Researcher: The target is bacterial anaerobic ribonucleoside-triphosphate reductase-activating protein: MDTQIRIAGIIKESIVDGPGIRMVVFAQGCKHNCPGCHNPQTHSFEGGTLVPIDHILEIARKNPLLDGITLSGGEPFEQAEALAVLAREAKKLHLDVMTYTGYTYEYLVAKASDHKGWKDLLDESDILVDGRFELDKRNLLLKFRGSENQRIIDLKKTRESGKVVEVSWK

The starting minibinder is: MTLAEAIDEYERTDGAAHPAYYLRLALSVHREHAQAGYYKDREFFETLRSFLLKMQRESNDPRMKDQIQVVIDKVERIMAAN

Here is the predicted structure of the unmutated complex.
Amino acid sequence: MDTQIRIAGIIKESIVDGPGIRMVVFAQGCKHNCPGCHNPQTHSFEGGTLVPIDHILEIARKNPLLDGITLSGGEPFEQAEALAVLAREAKKLHLDVMTYTGYTYEYLVAKASDHKGWKDLLDESDILVDGRFELDKRNLLLKFRGSENQRIIDLKKTRESGKVVEVSWK
Amino acid sequence: MTLAEAIDEYERTDGAAHPAYYLRLALSVHREHAQAGYYKDREFFETLRSFLLKMQRESNDPRMKDQIQVVIDKVERIMAAN
């Protein structure tokens, strides 16, 4: 396949960016402009490197310890069509998908018909961390989110119930 | 480096002062073993699990304990599946 995504970088193996052992893909490009953003280098839409999806998948195949892939960086939904392809192919490798976004789940659903790939990326994601990073609500004790306004959403249970279900960690 | 060599280094030096380094080393040894297809090597996995538990007991940092637990859980899942 010839699908490409613009990335700021890849962490091949992380134990701090979602449940289990993950590969992290940092998408390049973000317009949220959150004060105190931890990844300001990812804001430019002309930065980073264009990389074929197949290259990312090959990196993932080389590590049999991976439990999943985390889509982070700038704003994954700015490249939702390509990232939906990546997520779909990762799930074929038995990797779950966790996606970060500065949007809210409700906004993404409400606007999905206006943006190619938004529905597909939501459908292929298992966990969504939604909401902008808000510096005045920063809490360093939180797992997998930077500020208290952000939610960790179980997208499978949310789709099944028709209402937002947050992940319950053990 | 072998698992035995990593454990020996941890014990000969102040390994507990550098928990992130040794956790990375344990992950690397684990990944190499998995890449070689040795999922039924119970002695290896029991030794690795014991080393991880030792690192976890000797850490005073709750975040480091949680990170070590992620790797312990992975080892236990592989052992249960094989």

Modeller: Every structure and outcome here is predicted, not measured.

Researcher: What does L23V do to the binder?

Modeller: The predicted effect is strongly negative. In helix 2, valine still rests against target I15, but neighbouring contacts shift. Despite some gains, binder R31, A34 and Q35 lose contacts with target L65, P64 and K62, respectively, which may explain the cost.

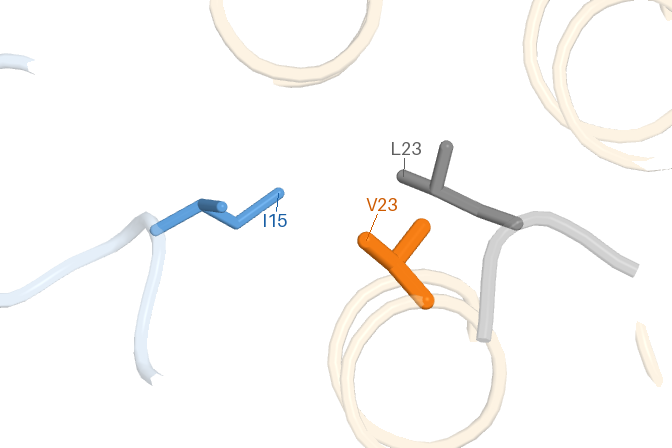
L23V beside target I15, with the old side chain gray, the new one orange and the target blue. In every panel, a dashed line is a polar contact in that particular model; the text counts only contacts that most of the models share.

Researcher: And A34V, further along that helix?

Modeller: It is expected to enhance affinity. Alanine meets only target P64, while valine also reaches L65, probably covering more of this nonpolar patch. A34V is carried forward.

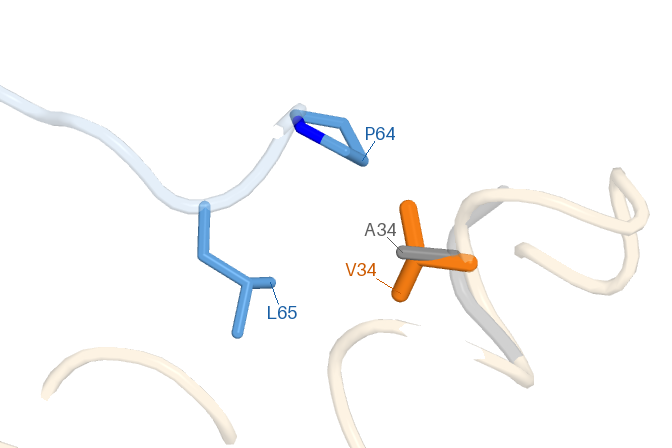
A34V with target P64 and L65.

Researcher: What about adding K74W in helix 4?

Modeller: It is predicted to destabilize the complex severely. Lysine lies against target I21 and L65, hydrogen-bonds to the L65 backbone and forms a salt bridge with D67. Tryptophan lacks the flexible stem and charged tip that seem to suit this site, and the mutant has no reliable placement.

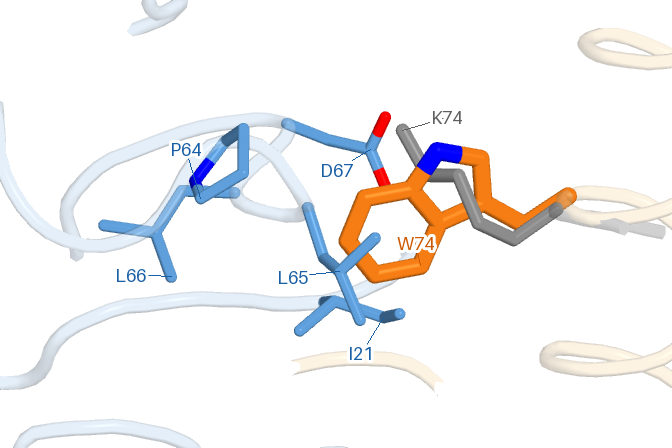
K74W overlaid on the earlier pose, near target I21, L65 and D67.

Researcher: How does L23Y+V70P+K74T fare?

Modeller: It comes out far behind in the prediction, with its binding geometry unresolved. Proline may distort helix 4 where V70 meets target I15 and G20, while threonine cannot keep the salt bridge to D67. Tyrosine could also crowd target I15.

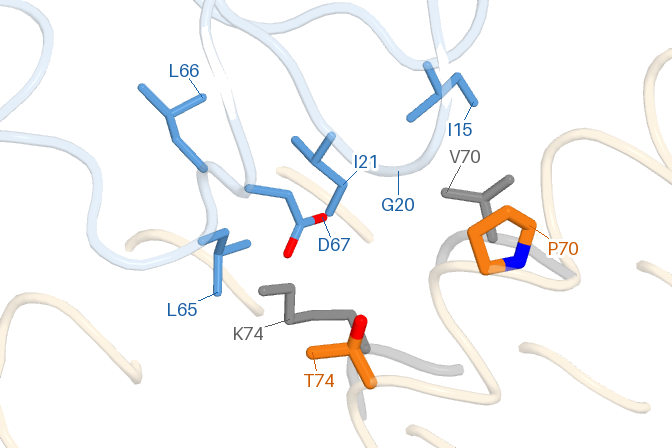
K74T and V70P overlaid on the earlier pose, near target I15, G20 and D67.

Researcher: And R31E+R63K+I78L?

Modeller: This mutant underperforms badly in silico and has no dependable pose. Binder R31 pairs with target E13, so glutamate there would probably be repelled. The helix 4 substitutions, near target L140 and L65, may contribute too.

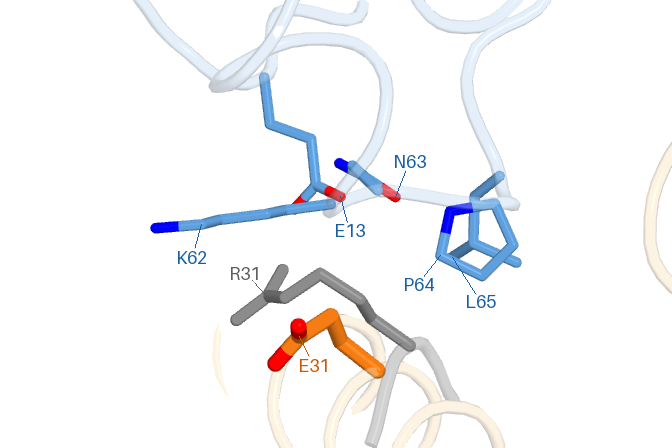
R31E overlaid on the earlier pose, near target E13, N63 and L65.

Researcher: What happens with V70M alone?

Modeller: It is expected to reduce affinity sharply. Valine fits against target I15 and G20, whereas with methionine the binder sits differently and that side chain only grazes target L65. The original site probably lacks room for a longer residue.

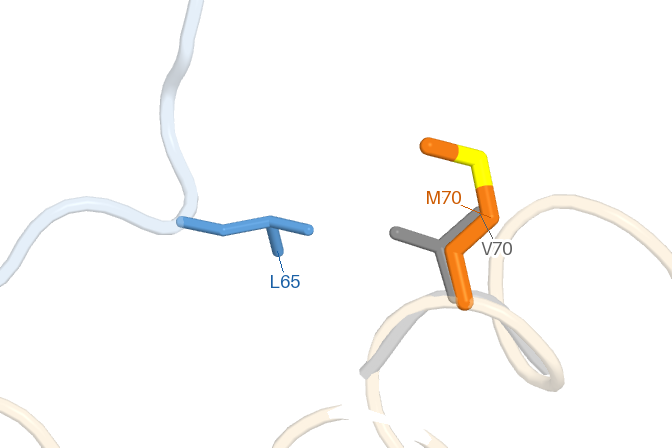
V70M near target L65, with the old binder overlaid on the new pose.

Researcher: And R24Q in helix 2?

Modeller: The predicted effect is negative. In the best design so far, R24 hydrogen-bonds to the backbone of target E13. The shorter, neutral glutamine hardly reaches that residue, which plausibly accounts for the decline.

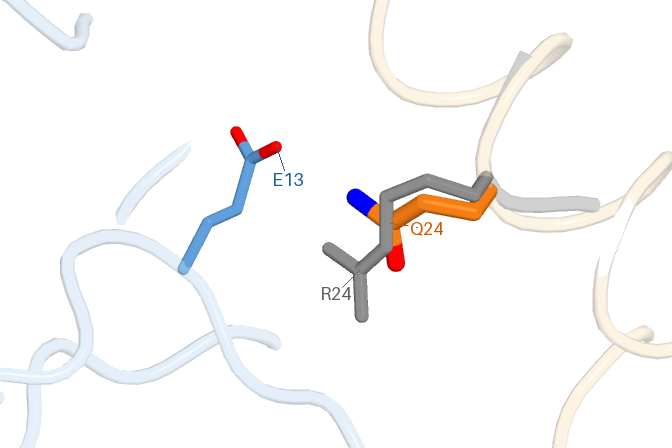
R24Q beside target E13.

Researcher: What comes of L27I+R31Q+R77K?

Modeller: It falls far behind in the prediction, without a trustworthy arrangement. Glutamine removes the charge facing target E13, and lysine may reach target D67 less well than arginine. Isoleucine also alters a light contact around target I15 and I21, so the cause is not isolated.

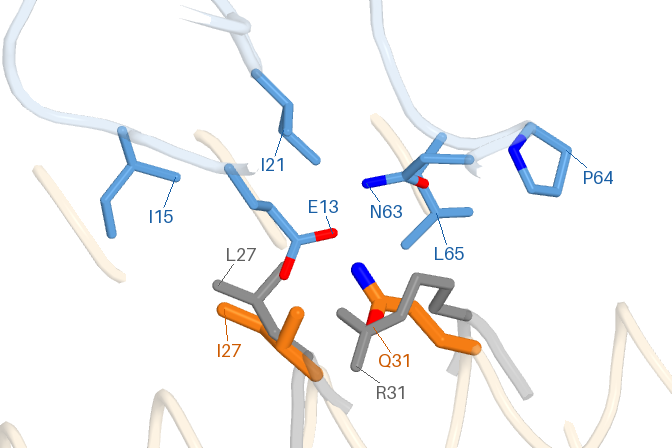
R31Q and L27I overlaid on the earlier pose, near target E13, I21 and L65.

Researcher: How about R24N+V34D+K74Y?

Modeller: These are predicted to destabilize the complex greatly, leaving its geometry uncertain. Aspartate brings a charge where valine covered target P64 and L65, tyrosine gives up the salt bridge to D67, and asparagine may fall short of E13. Any of these could hurt.

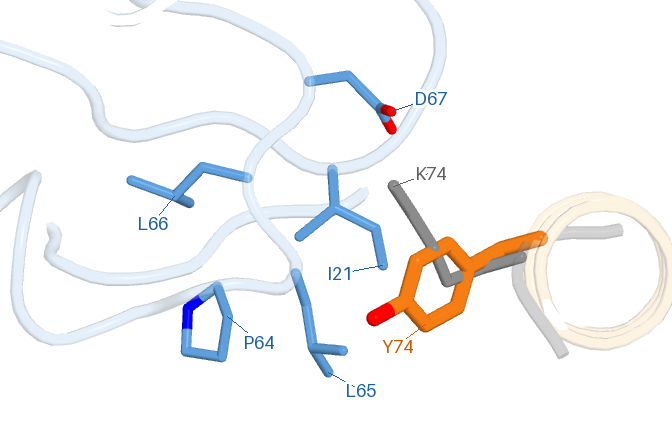
K74Y overlaid on the earlier pose, near target I21, L65 and D67.

Researcher: And P19A?

Modeller: The predicted effect is about neutral. Neither residue makes lasting contact with the target from this spot early in helix 2. The design with only A34V stays in place.

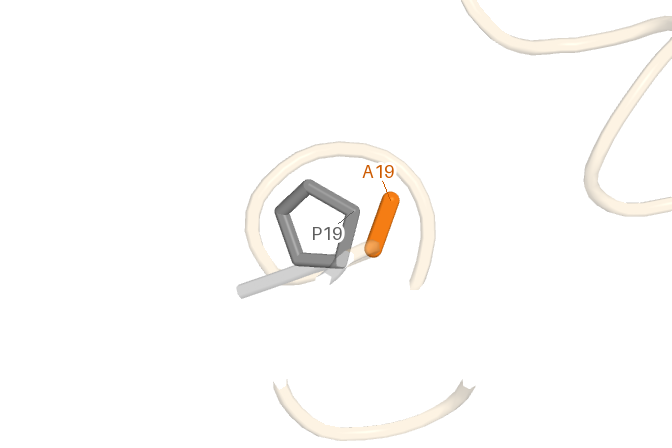
P19A, with no target residue close enough to draw.

Researcher: What does R24L+L27P+R31Y do?

Modeller: It underperforms heavily in silico, and no clear pose emerges. Both arginines that engage target E13 are removed, and proline between them probably disrupts helix 2.

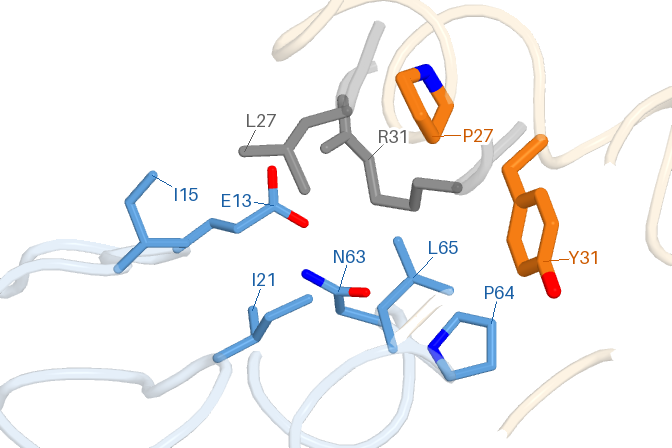
R31Y and L27P overlaid on the earlier pose, near target E13, I15 and L65.

Researcher: And R24P+L27M+H30Y?

Modeller: The predicted effect is strongly negative. Methionine makes fuller contact than leucine with target E13, I15 and I21, and tyrosine keeps histidine's contact with L65. However, binder position 24 loses its hydrogen bond and V34 leaves target L65. Those losses, with possible helix strain from proline, seem to outweigh the added packing.

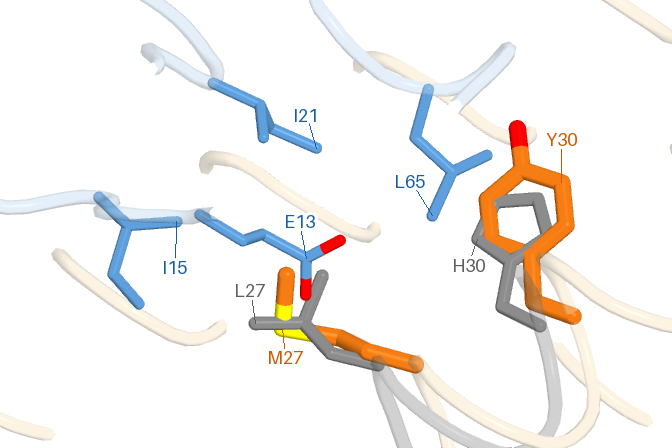
L27M and H30Y with target E13, I15, I21 and L65.

Researcher: How does L23I+R24H+R63I compare?

Modeller: It is expected to reduce affinity greatly. Binder positions 23 and 24 keep their contacts, while 63 trades a backbone hydrogen bond with target L140 for packing against L141 and K143. Binder R31 approaches the like-charged target K12, and contacts with target P64 and L65 thin out, suggesting a poorer overall fit.

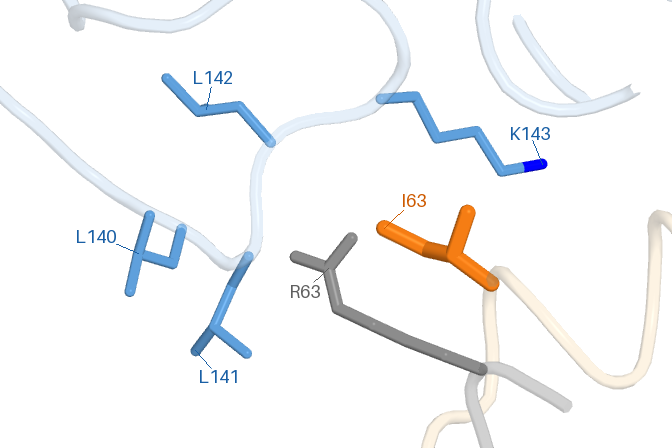
R63I with target L140, L141 and K143.

Researcher: What about R24Q+H30M+I78Y?

Modeller: It outperforms the best design so far in silico. Where I78 only brushed target L65, tyrosine packs against it and hydrogen-bonds to the P64 backbone. Binder M30 retains contact with target L65, though V34 loses it. Since R24Q alone is unfavorable, the gain probably comes from I78Y, H30M or both. All three are carried forward.

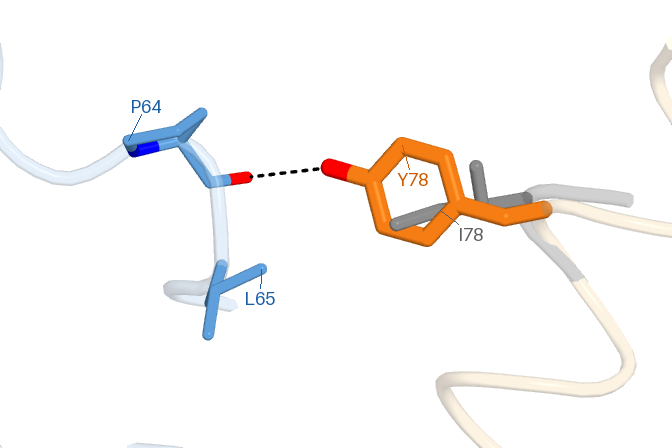
I78Y with target P64 and L65.

Researcher: And R31Y+R63K+R77Q on that design?

Modeller: It comes out far behind in the prediction. Lysine preserves the hydrogen bond to target L140, and tyrosine finds the K62 backbone, but the salt bridges to target E13 and D67 disappear. Neutral contacts apparently make poor replacements for those charge pairs.

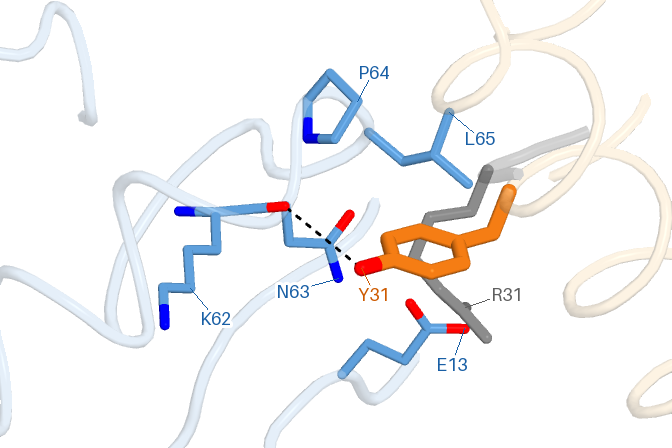
R31Y with target E13, K62, N63 and P64.

Researcher: What does V70F+K74E+R77F do?

Modeller: It is predicted to destabilize the complex severely, with no credible placement. Target D67 loses both positive partners and would face a glutamate. Phenylalanine may also be too bulky beside target I15 and G20.

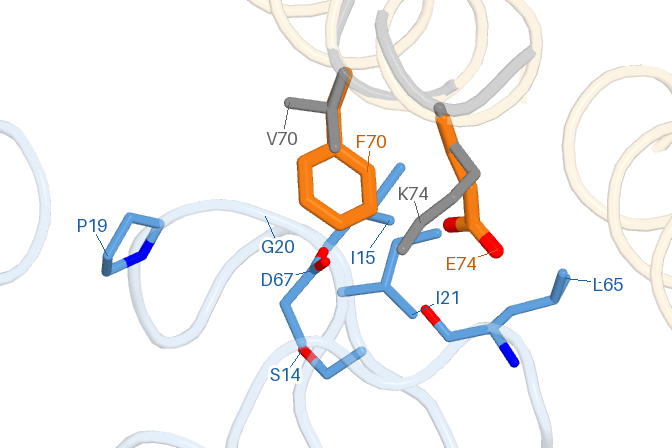
K74E and V70F overlaid on the earlier pose, near target I15, G20 and D67.

Researcher: And H18N+L23V+V75A?

Modeller: This mutant comes out ahead in the prediction and is kept. Binder position 18, in a loop, and 75, in helix 4, have no stable target contact before or after. V23 touches target I15 more lightly than leucine did, while binder L27 settles against target E13. The contacts do not really explain the gain. L23V alone is strongly unfavorable in the starting design, so its effect may depend on the surrounding sequence.

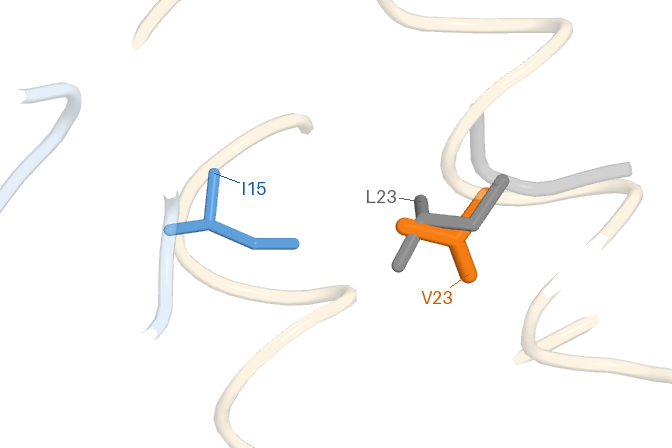
L23V beside target I15.

Researcher: Which design is best overall?

Modeller: The one carrying H18N+L23V+R24Q+H30M+A34V+V75A+I78Y, which far outperforms the start in silico and has a confidently predicted interface: MTLAEAIDEYERTDGAANPAYYVQLALSVMREHVQAGYYKDREFFETLRSFLLKMQRESNDPRMKDQIQVVIDKAERYMAAN

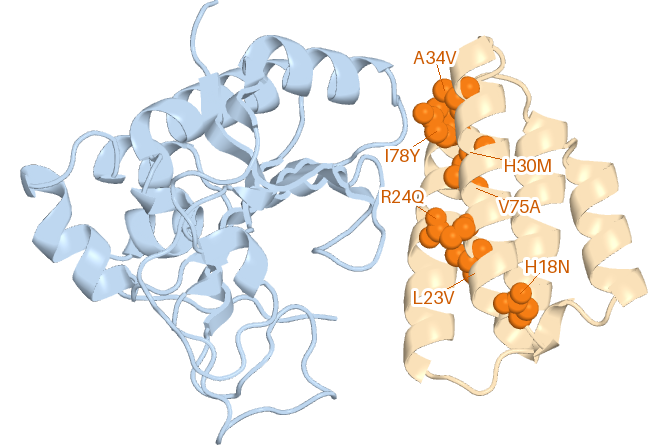
The final complex, with the target pale blue, the binder pale orange and side chains changed from the start as orange spheres.

Researcher: What does this target want from a binder?

Modeller: The predictions favor nonpolar packing flanked by matched charges, carried on helices 2 and 4. Binder M30, V34 and Y78 cover the target's P64 and L65 patch, although only valine's benefit is isolated. Long positive side chains suit the acidic sites, with R31 facing target E13, and K74 and R77 facing target D67. Binder position 70 appears to need a compact hydrophobic residue against target I15 and G20.

Binder Q35 and R63 add hydrogen bonds to the target backbone, D66 pairs with target K143, and Q67 lies against target I15 and V16, though their individual importance is untested.

The predictions disfavor mutants that remove or reverse the positive charges at binder positions 31, 74 and 77, enlarge 70, make 34 acidic or put proline within the interface helices. Much of that evidence comes from combined substitutions, so the blame on any one is tentative.